# Designing a minibinder against YlmC

The target is YlmC, a bacterial sporulation protein with a PRC-barrel domain.

Target sequence: MTQPLDLPAEDVDFLISSHKVDGTPVRTRDGVALGAVSTFKIDRRTGQVTYVVLRIGGLLGIGQTFYPVPWSALTYDAENVGYVVSIDKRLLEGGPSFSGSTEPVFDRAYAGRVSSYYASVA

Starting binder, 88 residues: SPEELAVKRMKGFRSFDEIFDAAVEEIARLLPGADVDNPELVALGRGRLVGNFEPEAIVLEPTSDDEETILRLRRATPEEIAAAEAAQ

The two are predicted to dock like this:
Amino acid sequence: MTQPLDLPAEDVDFLISSHKVDGTPVRTRDGVALGAVSTFKIDRRTGQVTYVVLRIGGLLGIGQTFYPVPWSALTYDAENVGYVVSIDKRLLEGGPSFSGSTEPVFDRAYAGRVSSYYASVA
Amino acid sequence: SPEELAVKRMKGFRSFDEIFDAAVEEIARLLPGADVDNPELVALGRGRLVGNFEPEAIVLEPTSDDEETILRLRRATPEEIAAAEAAQ
Repeated sequence: MTQPLDLPAEDVDFLISSHKVDGTPVRTRDGVALGAVSTFKIDRRTGQVTYVVLRIGGLLGIGQTFYPVPWSALTYDAENVGYVVSIDKRLLEGGPSFSGSTEPVFDRAYAGRVSSYYASVA
Repeated sequence: SPEELAVKRMKGFRSFDEIFDAAVEEIARLLPGADVDNPELVALGRGRLVGNFEPEAIVLEPTSDDEETILRLRRATPEEIAAAEAAQ
């Protein structure tokens, strides 16, 4: 489910403040804690979110793996205060990822690689 | 198929980063004139992508499970090229 089912007639949190993104819990559709949002990458030209970076695992910033995923794969769940990711864990694990020590260049080619992977498996 | 360039079999589950790197390596080896620097990729669906390796258009068809990963590389058909251009 990519959208909350029981939103009130008027969306309460239509917008999100950028400073609140870091640390927002992320769960699978089955409710299993997966990790948290690290940041989102915004195209400076269009203002659109290009992808959201999730962080999974790690302790005190050690051993974390970062997964850029399309924004459309996240649905906010107000009841449990956090995001539900629609991507199966195996598909996420098979996608582009990086560690704090192996960051890619965050350019258009990388963004295209991320979007193309998730489009190919949809 | 007459379009088939390579079938690469790798042991175990491989991420897309590994599959992409394997594809670039094989294309560089098989097609020395192909531009393997920063290829543009477009999804064709069902796990397939077409990459622009000027002057070549190459389809990447990976499958992966816990036992093995198979990457099939082939030249894109004119229909696939048109579909990829329309999707952009």

The site on the target combines a stretch from R90 to S97, ending in a loop, with a helical surface from A109 to V121. All structures and shifts in binding described here come from computation, with no experiment behind them. Each variant is built on the template, the best design up to that point.

## D17E + A43E

Binder D17, in the first helix, touches target P96 and hydrogen-bonds to the S97 backbone, while binder A43, in the second strand, rests against target A119 and S120. What happens when both become glutamate?

The variant ranks lower and cannot be placed reliably on the target. Either longer side chain may crowd its surroundings, but the pair does not show which.

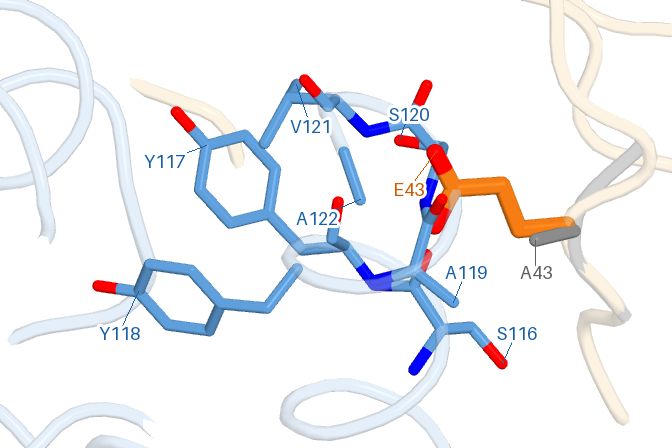
A43E overlaid on the template's pose near target S116 to A122, with the old side chain gray, the new one orange and target residues blue. The close-ups each come from a single predicted structure, whose polar contacts are dashed; the text follows the consensus of the predictions, so the two can differ.

## F13Y + F16I

Binder loop residue F13 lies against target R90 and G94. In the binder's first helix, F16 contacts target G95, P96 and Y117 and shares a backbone hydrogen bond with G94. How do tyrosine and isoleucine fare in their places?

Predicted binding is weaker, and no dependable pose emerges. Branched isoleucine may suit the helix and this surface poorly, though the tyrosine could also contribute.

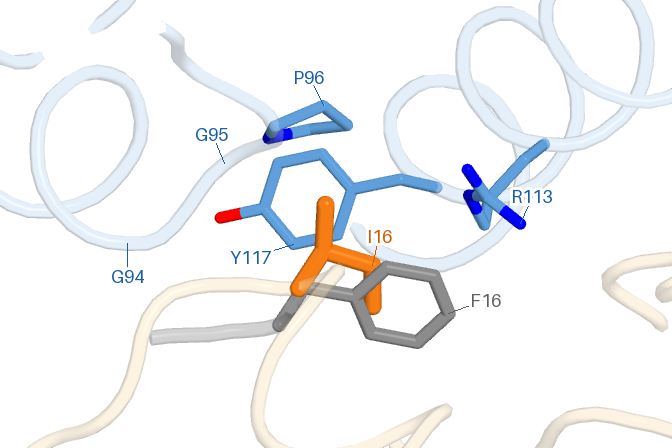
F16I overlaid on the template's pose, with target G94, G95, P96, R113 and Y117.

## S15T

Binder loop residue S15 only grazes target E93, G94 and G95. Does threonine's extra methyl group matter?

Computed binding is essentially unchanged, so the template keeps serine. Threonine makes the same faint contacts, suggesting that the methyl finds little to engage.

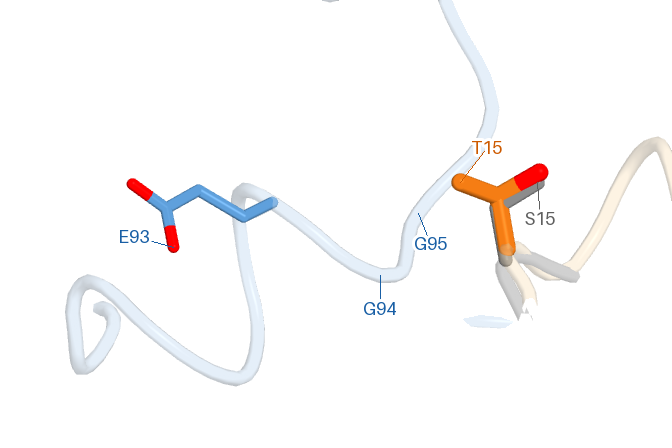
S15T beside target E93, G94 and G95.

## F20R

F20, in the binder's first helix, leans on target R113. What does arginine do here?

The substitution is computed to be unfavorable, leaving the pose uncertain. An aromatic ring is a good partner for arginine, whereas a second positive charge probably repels it.

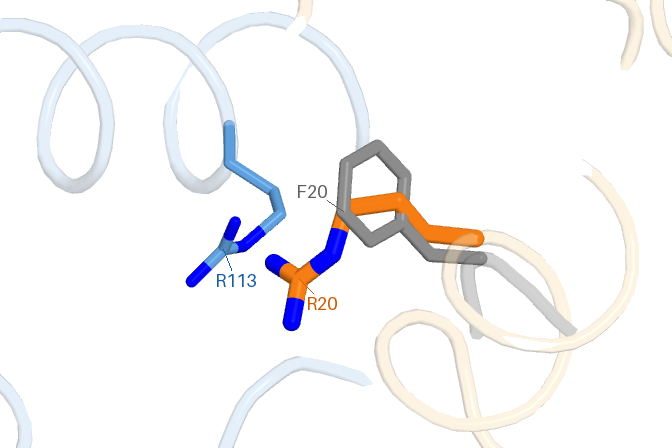
F20R overlaid on the template's pose beside target R113.

## A43V + R46K

Binder A43 meets target A119 and S120, and binder loop residue R46 bonds to S120 backbone to backbone. How does the design respond to valine and lysine?

Computed binding goes down, with no trustworthy contacts to inspect. Valine may be too bulky so near the target helix, but its effect cannot be separated from lysine's.

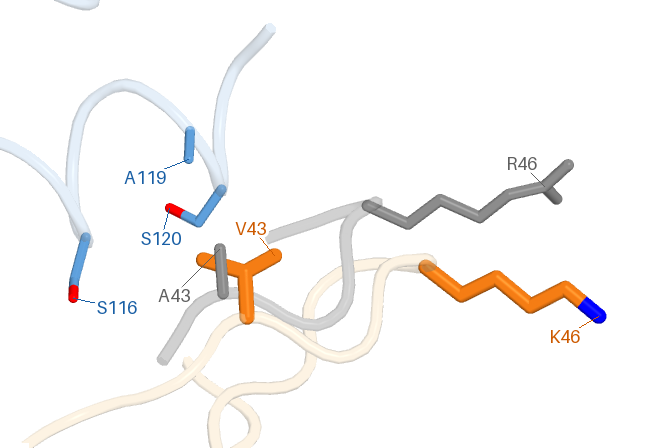
A43V + R46K with target S116, A119 and S120.

## D66I

Binder loop residue D66 forms a salt bridge with target R90. What follows when isoleucine replaces it?

This variant is inferior by the score, and its placement is unclear. Losing the charge pair and putting a hydrophobic group in a loop are both plausible costs.

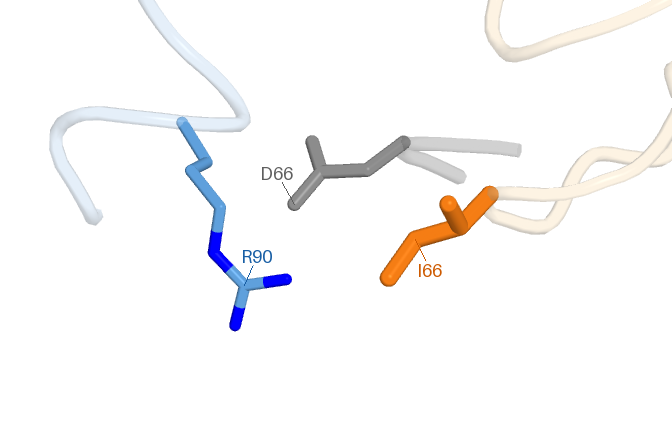
D66I beside target R90.

## F16Q

The ring of binder F16 sits against target G95, P96 and Y117. How does glutamine compare?

It ranks lower, without a reliable pose. A flexible, polar amide probably cannot replace a flat ring against glycine, proline and tyrosine.

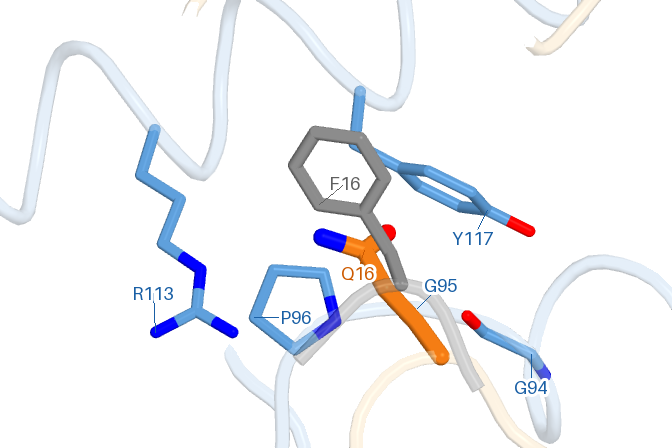
F16Q with target G94, G95, P96, R113 and Y117.

## R46L

Binder R46 hydrogen-bonds to target S120 through the two backbones. What if its side chain becomes leucine?

Predicted binding is weaker and the pose is unresolved. The contacts do not explain this, since leucine offers the same backbone groups.

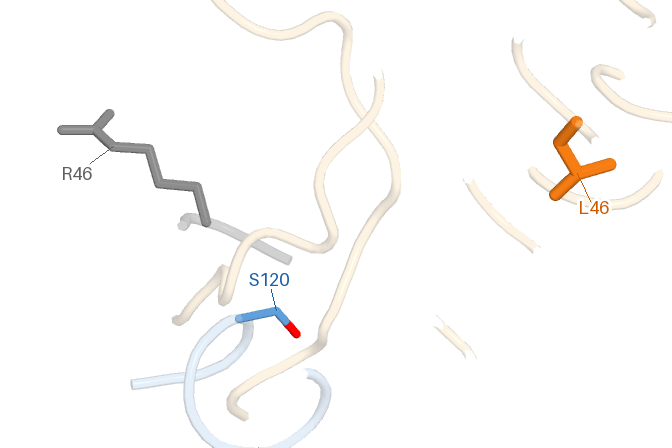
R46L overlaid on the template's pose near target S120.

## S1G + F13R

S1, at the binder's N-terminus, has no lasting target contact, while binder F13 touches target R90 and G94. What do glycine and arginine bring?

The variant ranks higher and becomes the template. Binder G1 still has no lasting contact, R13 sits near the like charge of target R90, and binder G47 loses its backbone hydrogen bond to target S120. These contacts do not account for the gain, and neither substitution can be credited alone.

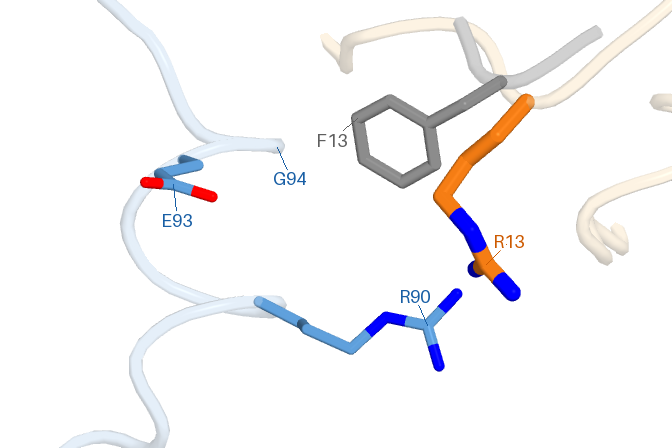
F13R with target R90, E93 and G94.

## L49Y

L49, in the binder's third strand, rests on target S116 and S120. How does tyrosine fare there?

Predicted binding is stronger, and L49Y joins the template. Tyrosine keeps both contacts and also reaches target Y117. Meanwhile target R113 gains hydrogen bonds from binder N38 and the P39 backbone, and binder L41 settles against it. The larger ring may seat the binder more fully along the helix.

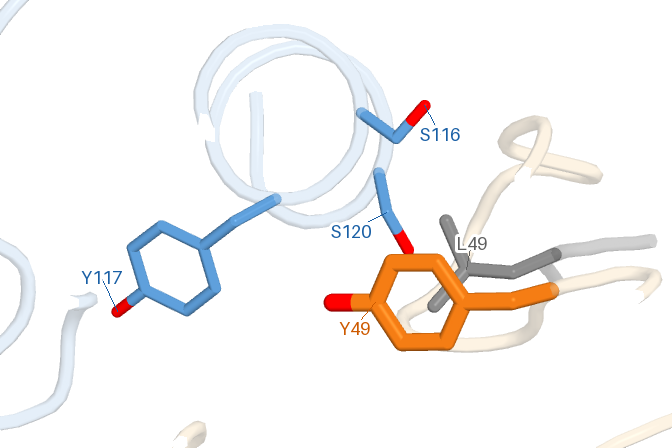
L49Y with target S116, Y117 and S120.

## N38E + L41M

Binder loop residue N38 now hydrogen-bonds to target D107 and R113. L41, in the binder's second strand, touches target R113 and bonds to S116 through its own backbone. What comes of glutamate and methionine?

Computed binding goes down sharply, and no clear pose remains. Glutamate cannot donate a hydrogen bond as asparagine does and may repel D107, although methionine could share the blame.

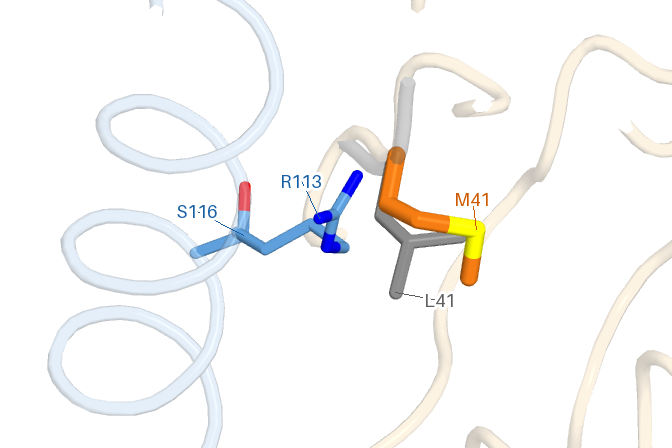
L41M overlaid on the template's pose with target R113 and S116.

## A43N + G47N

Binder A43 now lies against target S116 and S120, and binder loop residue G47 just brushes S120. What happens with asparagine at both?

The variant ranks far lower and has no dependable placement. Both positions may need a small residue. That fits every replacement tried for A43, though each comes with a second substitution.

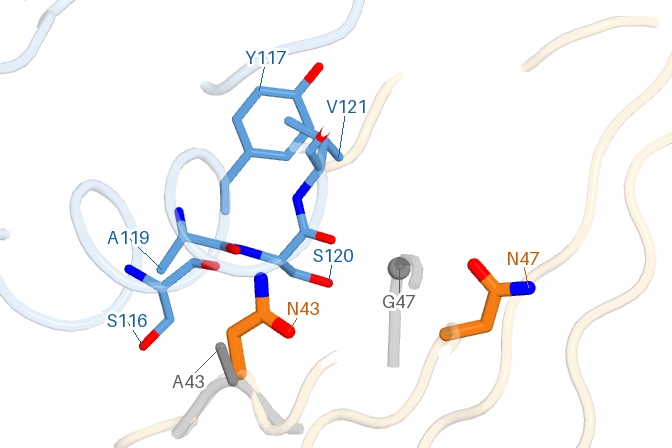
A43N + G47N overlaid on the template's pose with target S116, Y117, A119, S120 and V121.

## D17E

Binder D17 still touches target P96 and bonds to the S97 backbone. What does glutamate do on its own?

It is computed to be strongly unfavorable, with the pose in doubt. The charge is the same, so length is the likely cause: an extra methylene may carry the carboxylate past its backbone partner.

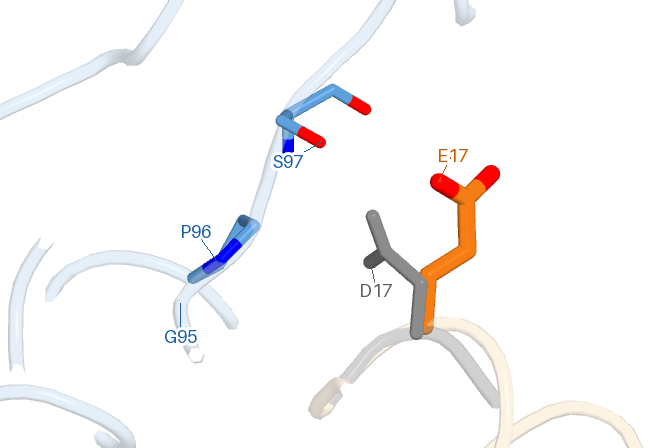
D17E overlaid on the template's pose with target G95, P96 and S97.

## F16L

In this template, binder F16 contacts target R113 as well as G95, P96 and Y117. How does leucine compare?

Predicted binding is much weaker, and the binder cannot be positioned with confidence. Leucine is hydrophobic and suits helices, so the site seems to need the size and flat face of the ring, consistent with the isoleucine and glutamine variants.

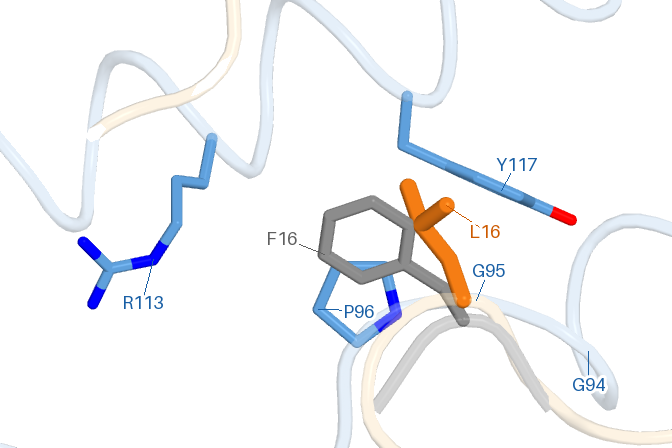
F16L overlaid on the template's pose with target G94, G95, P96, R113 and Y117.

## F16S + F20M

Binder F16 and F20 both touch target R113, and F16 also covers target G95, P96 and Y117. What is the effect of serine and methionine?

The pair is far inferior by the score and yields no reliable pose. Removing both rings probably strips away much of the helix's packing, though the share of each is unknown.

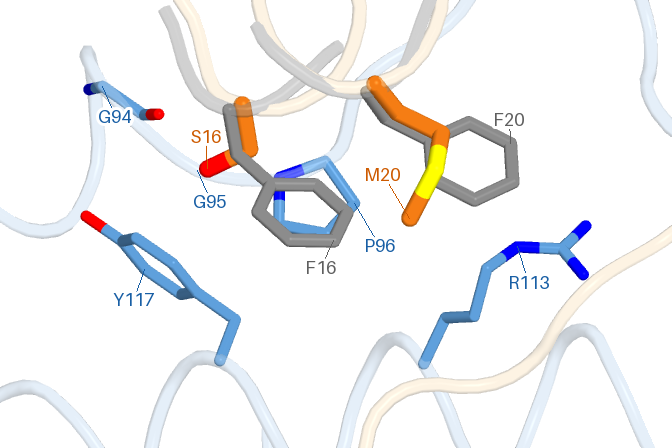
F16S + F20M overlaid on the template's pose with target G94, G95, P96, R113 and Y117.

## R46E + G47Y

Binder loop residues R46 and G47 make only glancing contact with target S120 in this template. What do glutamate and tyrosine change?

The variant ranks lower. Binder E46 still skims S120 and Y47 reaches target V121, but binder Y49 loses its contact with target Y117. The altered loop may shift the neighboring strand, with either substitution responsible.

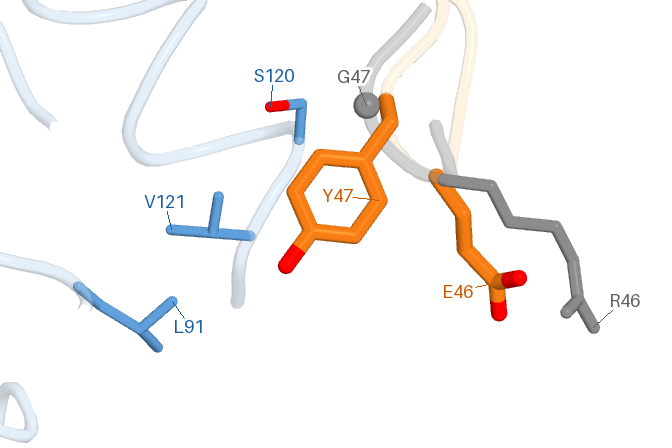
R46E + G47Y with target L91, S120 and V121.

## G47N

Binder G47 lightly touches target S120. How does asparagine fare when A43 is left alone?

Computed binding goes down steeply. Binder N47 gains a backbone hydrogen bond to S120, while binder F16 loses contact with target R113. Glycine may allow a loop shape that both asparagine and tyrosine disturb, at a cost to packing elsewhere.

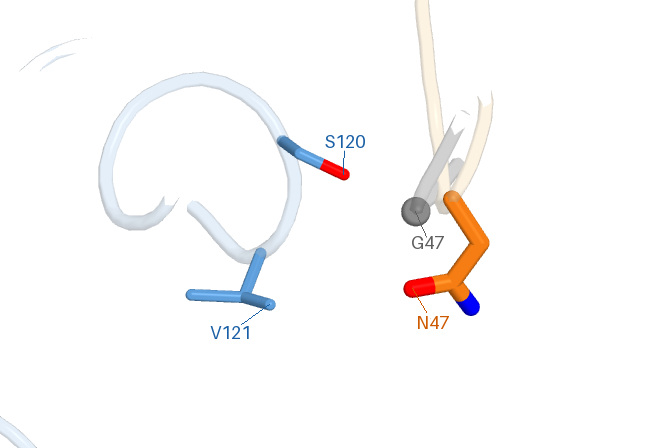
G47N with target S120 and V121.

## V42S

V42, in the binder's second strand, only grazes target S116. What happens with serine?

Predicted binding is stronger, and V42S enters the template. Serine's contact with S116 is equally faint, but the backbone of binder G45 gains a hydrogen bond to target S120. The benefit is probably indirect, with the smaller side chain letting the strand adjust against the helix.

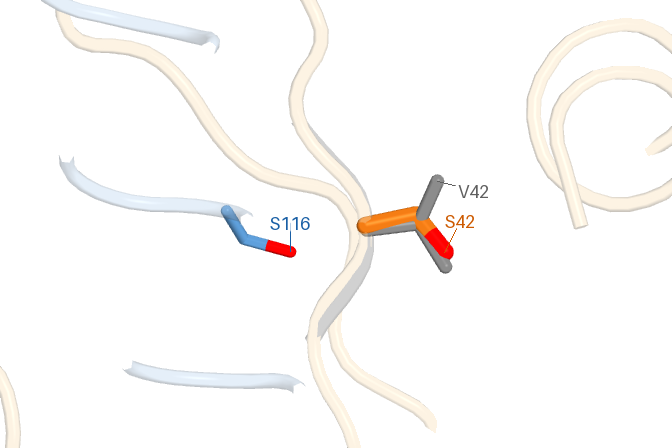
V42S beside target S116.

## What the predictions favor against YlmC

The best design carries S1G + F13R + V42S + L49Y. It ranks far higher than the start, and its interface is predicted with confidence.

Final sequence: GPEELAVKRMKGRRSFDEIFDAAVEEIARLLPGADVDNPELSALGRGRYVGNFEPEAIVLEPTSDDEETILRLRRATPEEIAAAEAAQ

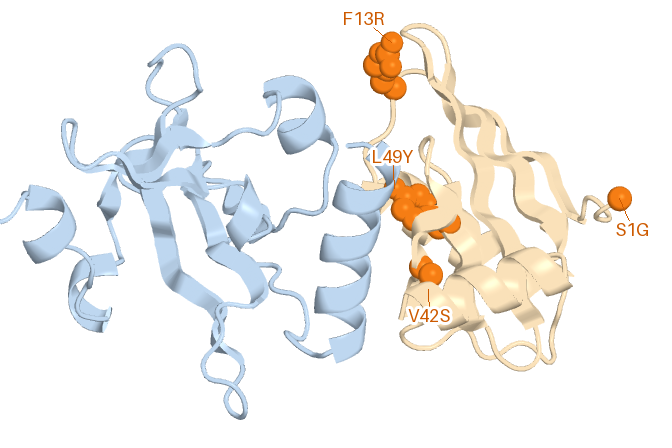
The final complex, with the target pale blue, the binder pale orange and side chains that differ from the start as orange spheres.

Against the target's G94 to S97 loop, the predictions favor phenylalanine at binder position 16 and the short carboxylate of aspartate at 17. Around target R113, they favor keeping the binder's F16 and F20 rings, its hydrophobic L41 and the neutral amide of N38, which also bonds to target D107. The evidence for N38 and L41 comes from changing them together.

Along target S116 to S120, they favor tyrosine at binder position 49 and small residues nearby: serine at 42, glycine at 47 and probably alanine at 43. In that arrangement, the binder's backbone from G45 to R48 hydrogen-bonds to target S120.

On the binder, the predictions argue against a nonaromatic residue at 16, a longer acid at 17, a positive charge at 20, added bulk at 47, and hydrophobic replacements for R46 or D66.